Biochemist: What is the target, and where is its site?

Structural biologist: It is a DUF3224 domain-containing protein from Maritalea, possibly just one domain of it. The site spans several strands and their neighboring loops.

Biochemist: The target sequence is: MKLSGTYTHFAWDETVVKQINDQQKLSEALVKEEFDGDLKGSASIKMQIFYCEEGTAQYHGFRLFNGTLKGEQGTLTILETGTWTKDKATTNWQIVEGSGTGAFEGATGNGGYEAGHTKQVDWHLELTR

The starting nanobody, numbered sequentially along its chain, is: QVQLVESGGRLVQTGGSLRLSCAASGDTFGINVYGWFRQAPGKEREFVAAIRRFFYYEYYADSVAGRFTISRDNAKNTVALQMNSLKPEDTAIYYCAAGSNVRYESKVAYWGQGTQVTVSS

Predicted starting complex, target first:
């Protein structure tokens, strides 16, 4: 089943874990998000973000979604990995097998997004159950 | 080092609009967040608005939510504050701010010189 939608960030709590030099640092962030489309509800993601030289970054984290799959309630955990280069994020999603409840029971799949500096992020997810 | 230069502050009438701009220069690679603070006469400097550089996220003080809009031009490395429906209470020196976090004044790494906004009745 091919899913699509948007999300926006509505909270971003970030702490520098280690400053390496003027450009490079490791941060961790707790980010809260609102989903719309085929997934509708809220999520939070705990990320580690490594800021590289020349304003690039790599990040990974677990997104905990709570809401509906086309109107049916459930929860789902998504592993996010990605890079920020040239003012664009490129992100891969992998559903954490065994994490789904309700509408997401037995769910597997992959997806992601590419997003510039925009309020809404357009995502896609291919879900199998 | 980062330098922040504000522009656009002036006298406007109540109900009017004004756009402030902040130009960032220097080694801006470590900046994650740009923002605006303001200081009214006899008051402490207070947070107004912020916008993230990498992932999009903007947030506002309650007193300006719905009236002010922060934006960023990545190509020009500038940050703007569009101020609509201005009130006399918005009279202040407006400061551009930057760093890894600008949620609190104590966490701001770089400040501009400020630009005066005066709203007349």
């Amino acid at each position: 089943m091919k899913l699509s939608g948007t999300y926006t960030h509505f909270a971003w709590d970030e702490t520098v874990v280690k400053q390496i030099n003027d450009q490079q640092k490791l941060s961790e962030a707790l980010v809260k998000e609102e989903f719309d489309g085929d997934l509708k509800g809220s999520a939070s993601i705990k990320m580690q973000i490594f800021y590289c030289e020349e304003g690039t970054a790599q990040y990974h984290g677990f997104r905990l979604f709570n809401g509906t799959l086309k109107g049916e309630q459930g929860t789902l955990t998504i592993l996010e990995t990605g890079t920020w280069t040239k003012d664009k994020a490129t992100t891969n999603w992998q559903i954490v097998e065994g994490s789904g409840t309700g509408a997401f029971e037995g769910a597997t799949g992959n997806g992601g997004y590419e997003a510039g500096h925009t309020k809404q992020v357009d995502w896609h997810l291919e879900l199998t159950r | 080092q980062v330098q922040l230069v504000e522009s656009g502050g002036r006298l406007v009438q109540t109900g009017g609009s004004l756009r402030l701009s902040c130009a960032a220069s220097g080694d801006t690679f470590g900046i994650n967040v740009y923002g605006w603070f303001r200081q009214a006469p006899g008051k402490e400097r207070e947070f107004v608005a912020a916008i993230r550089r990498f992932f999009y996220y903007e947030y506002y003080a309650d007193s300006v939510a719905g009236r002010f809009t922060i934006s960023r031009d990545n190509a020009k490395n500038t940050v703007a504050l569009q101020m609509n429906s201005l009130k006399p209470e918005d009279t202040a020196i407006y400061y551009c701010a930057a760093g890894s976090n600008v949620r609190y004044e104590s966490k701001v790494a770089y400040w501009g010189q400020g630009t005066q906004v005066t709203v007349s009745s």

Structural biologist: That nanobody has no reliable placement on the target. All structures and binding outcomes here are computed predictions, not measurements. Each trial modifies the incumbent, the best design so far, and is compared with it.

Biochemist: The first trial makes two binder replacements, G to S at position 30 in CDR1 and F to M at position 54 in CDR2. What happens?

Structural biologist: Predicted affinity is much higher, and both enter the incumbent. A credible pose emerges, with M54 against target Y51 and W84, while S30 grazes target K25. Flexible methionine may fit well between those aromatics, but neither replacement can be credited separately.

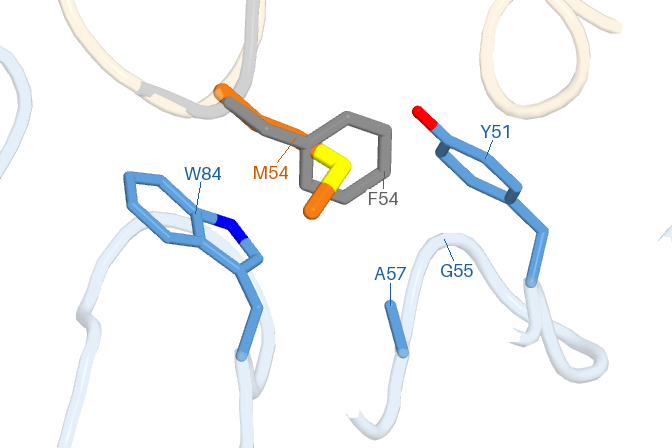
F to M at binder position 54 near target Y51 and W84, with the old side chain gray, the new one orange and target residues blue. In every panel, a dashed line is a polar contact in that particular model; a bond that most other predictions lack is treated as absent in the text.

Biochemist: What about F to T at position 55, in CDR2?

Structural biologist: Predicted affinity is much lower. Binder F55 nestles among target H9, W12, Y59, W84, A89 and Y113, a largely aromatic pocket. Small, polar threonine probably cannot fill it, and the pose becomes unreliable.

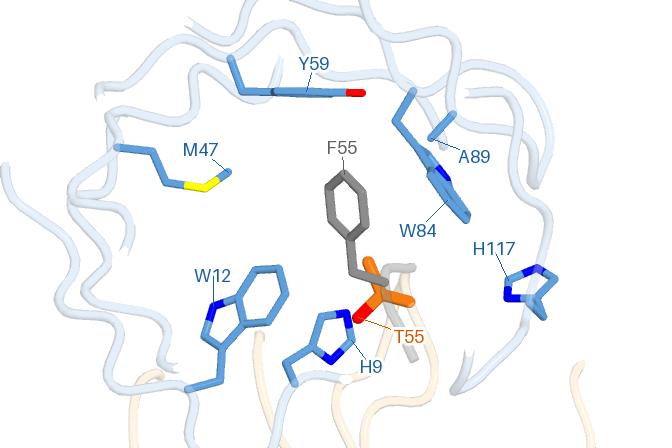
F to T at binder position 55, with target H9, W12, Y59 and W84.

Biochemist: And next door, Y to S at position 56?

Structural biologist: That gives lower predicted affinity. Binder Y56 lies along target H117, T118 and K119, and its backbone hydrogen-bonds to target H9. Serine keeps that bond and adds others to the backbone of target G116 and T118, but loses the ring's packing, and the pose shifts. The extra bonds apparently do not compensate.

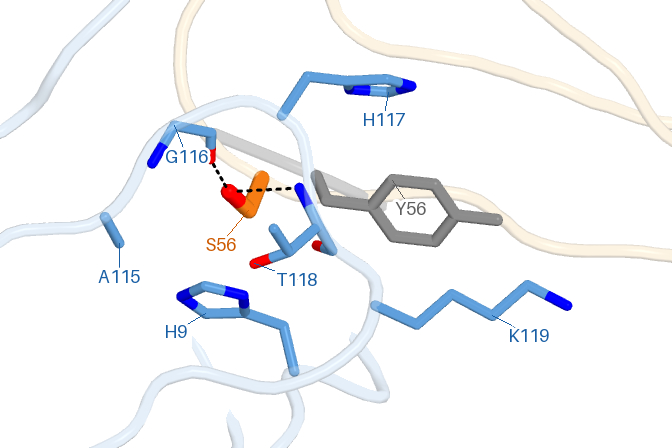
Y to S at binder position 56, with target H9, G116, H117, T118 and K119.

Biochemist: In CDR3, how does N to F at position 101 fare?

Structural biologist: Predicted affinity comes out lower. Binder N101 only brushes target E14, whereas phenylalanine presses against it, and binder F55 loses target Y113. A nonpolar ring may be a poor neighbor for a carboxylate.

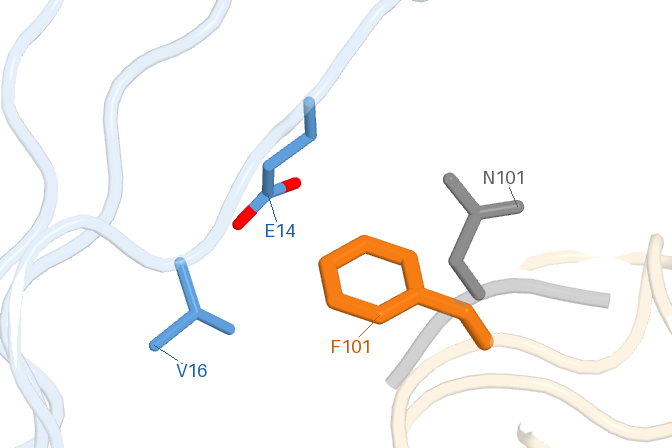
N to F at binder position 101, with target E14 and V16.

Biochemist: Suppose F to L at position 29, in CDR1, comes with N to H at position 101.

Structural biologist: The pair has lower predicted affinity. Binder F29 covers target E54 and G55, while leucine reaches only E54. Histidine meets target E14 and hydrogen-bonds to its backbone. Either the lost coverage or the added bulk could be responsible.

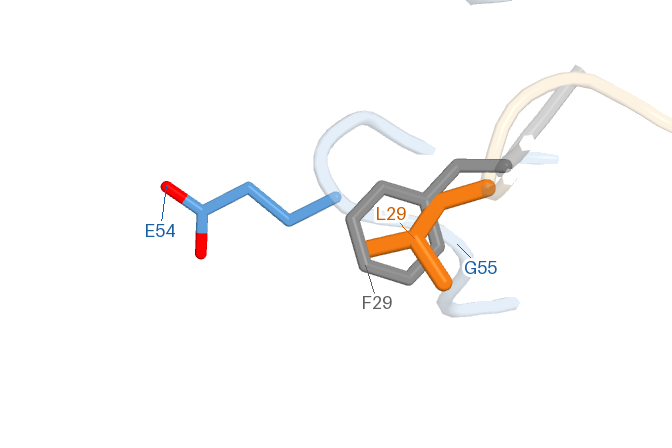
F to L at binder position 29, with target E54 and G55.

Biochemist: What of N to M at position 32, in CDR1, with R to Y at position 52, in CDR2?

Structural biologist: Predicted affinity is lower, and no dependable pose remains. Binder N32 hydrogen-bonds to target K25 and touches target Y51. Binder R52 rests on target W12, forms a salt bridge with E14 and bonds through its backbone to H117. Tyrosine cannot make that salt bridge, a plausible cost, though this trial does not separate the replacements.

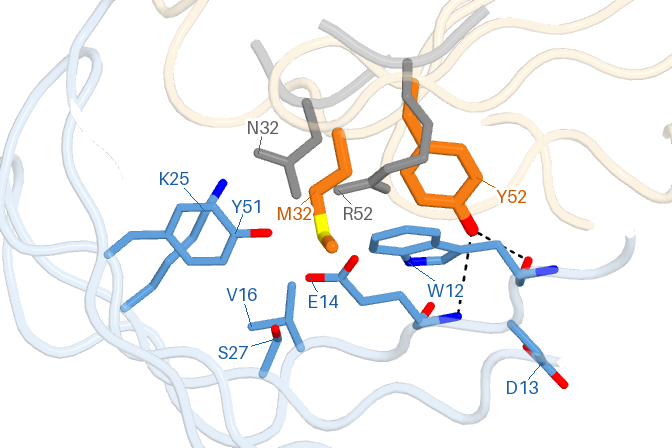
R to Y at binder position 52 and N to M at position 32, with target W12, E14, K25 and Y51.

Biochemist: How about F to W at position 55 with Y to R at position 56?

Structural biologist: Together they leave predicted affinity lower. Tryptophan keeps target W12, Y59 and W84 and reaches I49, but gives up H9, A89 and Y113. Arginine retains only target H117, losing the backbone bond to H9. The larger ring may sit differently in the pocket, but either replacement could be at fault.

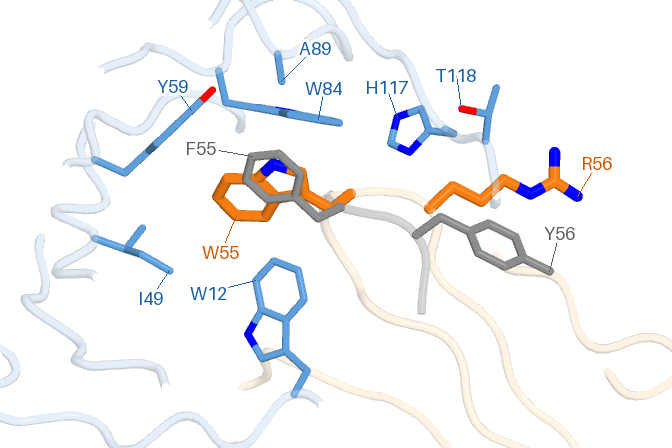
F to W at binder position 55 and Y to R at position 56, with target W12, I49, Y59, W84 and H117.

Biochemist: And S to E at position 30 with N to Q at position 101?

Structural biologist: Predicted affinity ends up lower. Like their predecessors, glutamate merely skims target K25, without a salt bridge, and glutamine skims target E14. Elsewhere, binder I51 and R52 lose their contacts with target H117. The local contacts do not explain why.

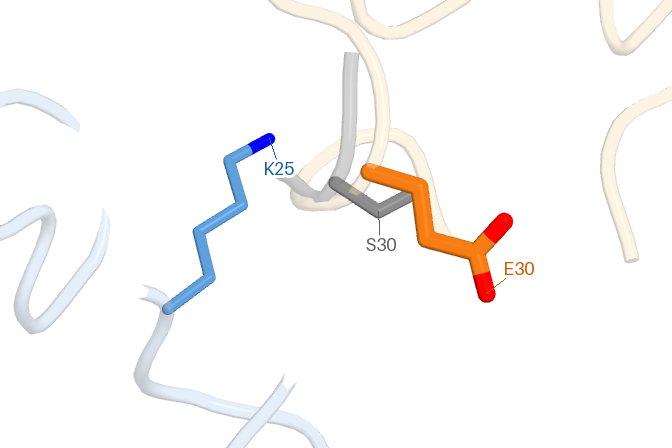
S to E at binder position 30 near target K25, with the old binder laid onto the new pose.

Biochemist: What does Y to G at position 56 do?

Structural biologist: It results in lower predicted affinity. The packing along target H117, T118 and K119 disappears, the backbone bond switches from target H9 to H117, and the pose moves. As with serine, this suggests that the tyrosine ring helps seat CDR2.

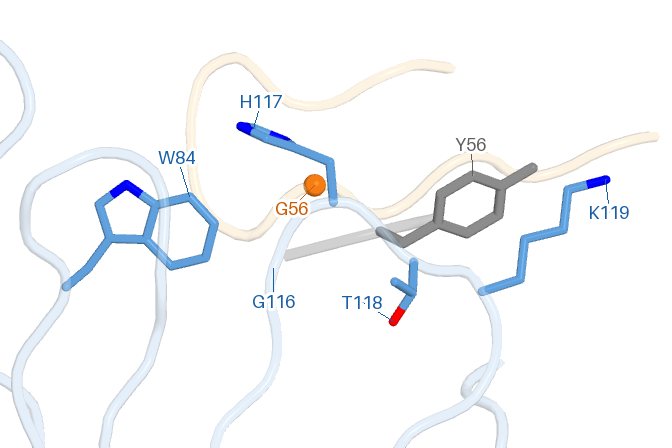
Y to G at binder position 56, with target H117, T118 and K119.

Biochemist: Take N to V at position 32 with R to D at position 53, in CDR2.

Structural biologist: Here predicted affinity is lower. Valine trades target K25 and Y51 for contact with E14. Binder R53 lightly touches target G55, W84 and H117, while aspartate keeps only the touch on H117. The binder settles differently, perhaps from the lost contacts, perhaps from the charge reversal.

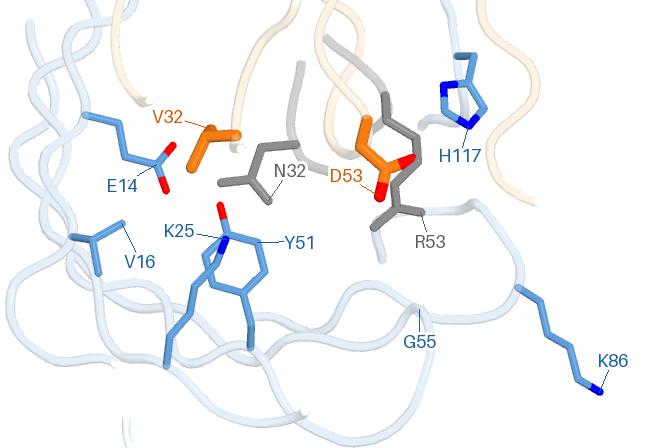
N to V at binder position 32 and R to D at position 53, with target E14, K25, Y51 and H117.

Biochemist: And N to S at position 32, again with R to D at position 53?

Structural biologist: Predicted affinity is far lower, with no trustworthy placement. Serine may be too short to maintain asparagine's contacts with target K25 and Y51. Both combinations share the aspartate, so their difference points to position 32, while the aspartate's own cost remains unknown.

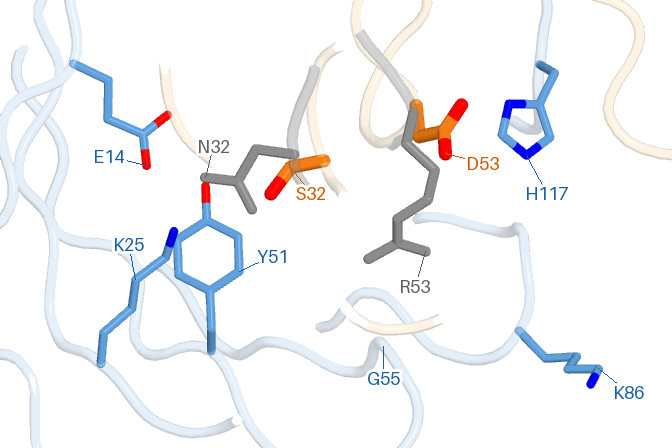
N to S at binder position 32 and R to D at position 53, with target K25, Y51 and H117.

Biochemist: What follows from S to N at position 100, in CDR3?

Structural biologist: Predicted affinity is higher, so N100 joins the incumbent. Serine offers a hydrogen bond to target K25. Asparagine keeps it and also leans against target V16 and K25, so the gain probably comes from extra reach with polarity preserved. Binder D27 now lies near target D22, a like charge.

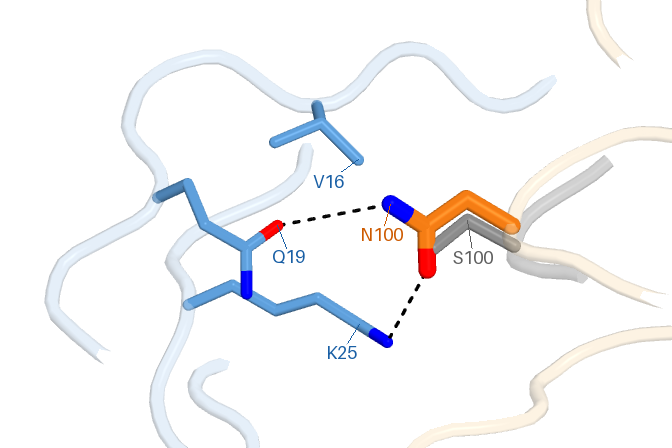
S to N at binder position 100, with target V16, Q19 and K25.

Biochemist: Then what about D to S at position 27, in CDR1?

Structural biologist: Predicted affinity is essentially unchanged, and the incumbent keeps D27. Serine removes the like-charge pairing with target D22 but makes no steady contact, and binder F55 loses target H9 and A89. The repulsion may be minor, or its relief offset.

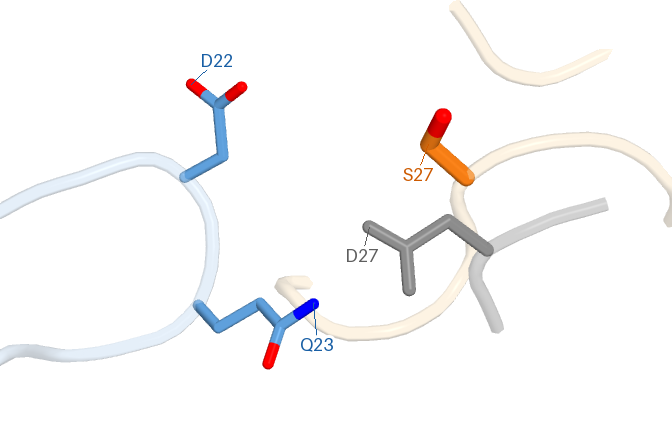
D to S at binder position 27, with target D22 and Q23.

Biochemist: How does Y to I at position 57, in CDR2, turn out?

Structural biologist: Predicted affinity is sharply lower. Binder Y57 stretches along target H9, F10, A11 and W12 and hydrogen-bonds to the F10 backbone. Isoleucine touches only H9 and W12, and the pose shifts. This strand seems to suit a broad ring with a polar tip.

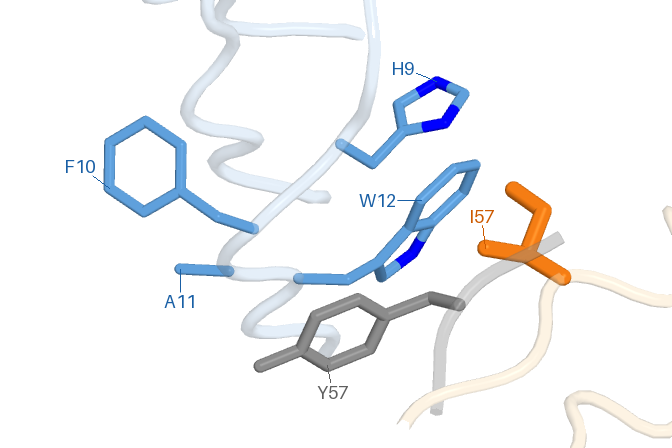
Y to I at binder position 57, with target H9, F10, A11 and W12.

Biochemist: What about F to V at position 55?

Structural biologist: Much lower predicted affinity, and the placement becomes uncertain. Valine is nonpolar but probably too small to span target H9, W12, Y59, W84 and A89 as phenylalanine does. Hydrophobicity alone seems insufficient.

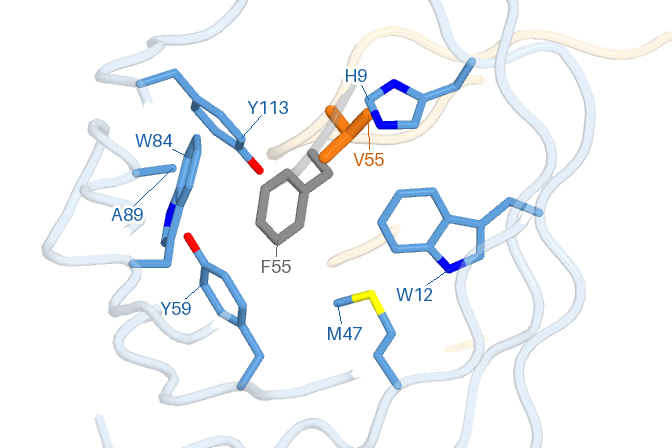
F to V at binder position 55, with target H9, W12, Y59, W84 and A89.

Biochemist: And F to Y at position 55?

Structural biologist: Predicted affinity is far lower here too, without a convincing pose. Tyrosine adds only a hydroxyl, which may lack room or a hydrogen-bond partner in the pocket. Shape and polarity both appear to matter.

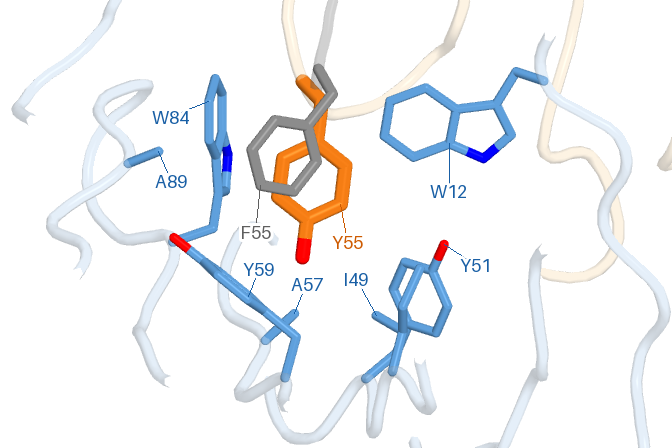
F to Y at binder position 55, with target W12, Y59, W84 and A89.

Biochemist: What does N to M at position 32 do by itself?

Structural biologist: Predicted affinity is higher, and the incumbent takes M32. Methionine gives up asparagine's hydrogen bond to target K25 but contacts target E14, V16, K25 and Y51. Binder N100 also loses its K25 bond, while binder D27 gains one to target Q23. Broader packing apparently outweighs the losses. This casts suspicion on tyrosine at binder position 52 in the earlier pair, although that design lacked N100.

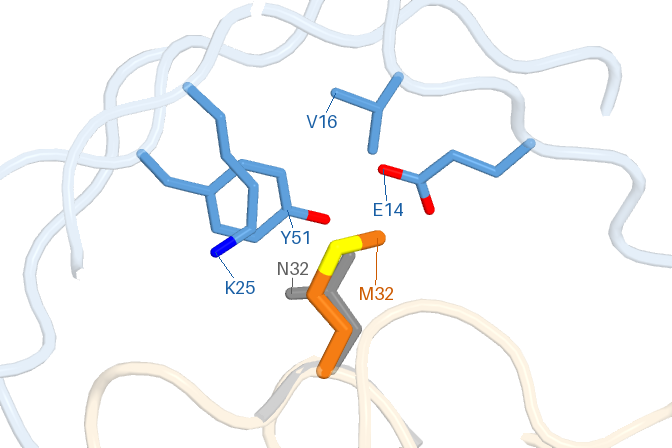
N to M at binder position 32, with target E14, V16, K25 and Y51.

Biochemist: And I to H at position 51, in CDR2?

Structural biologist: Predicted affinity is markedly lower. Binder I51 rests against target H117, and with histidine the complex cannot be placed reliably. A polar ring might disturb that contact or the loop's support, but one contact hardly explains so large an effect.

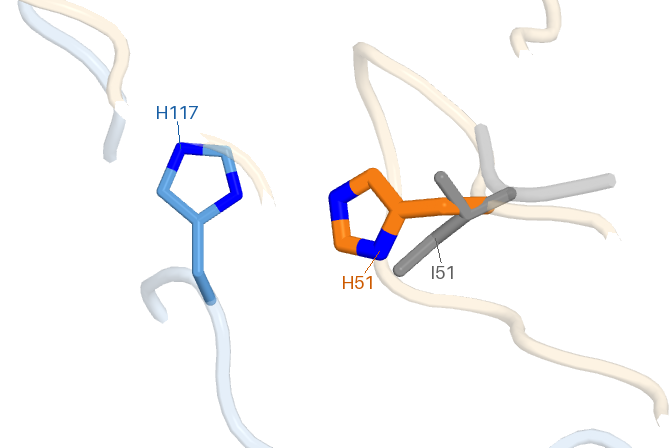
I to H at binder position 51, with target H117.

Biochemist: Which design is best overall?

Structural biologist: The one carrying S30, M32, M54 and N100. Its predicted affinity is much higher than the start's, though the modelled interface is only moderately confident. Its sequence is: QVQLVESGGRLVQTGGSLRLSCAASGDTFSIMVYGWFRQAPGKEREFVAAIRRMFYYEYYADSVAGRFTISRDNAKNTVALQMNSLKPEDTAIYYCAAGNNVRYESKVAYWGQGTQVTVSS

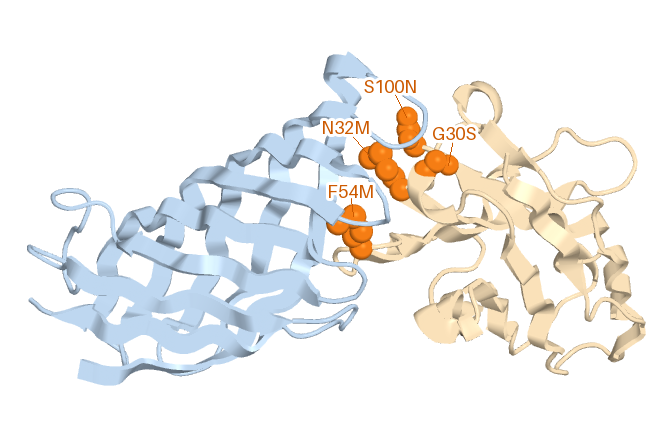
The whole final complex, with the target pale blue, the binder pale orange and side chains that differ from the start as orange spheres.

Biochemist: So what does this target want from a binder?

Structural biologist: The predictions favor an aromatic CDR2 core: binder F55 in the pocket around target W12, Y59 and W84, binder Y56 along target H117 to K119, and binder Y57 along target H9 to W12. Beside it, they favor nonpolar I51 against target H117, positive R52 opposite target E14, and M54 between target Y51 and W84, though those last two choices are never isolated.

Around target V16 and K25, they favor a long, flexible, nonpolar side chain at binder position 32 and a polar amide at position 100, which in the final model hydrogen-bonds to target Q19.

They disfavor shrinking any of the three CDR2 aromatics, adding a hydroxyl at binder position 55 or putting histidine at position 51. Enlarging position 101 or reversing the charge at position 53 also looks unhelpful, though mostly on evidence from paired replacements. Above all, they favor well-fitted packing over extra hydrogen bonds gained at its expense.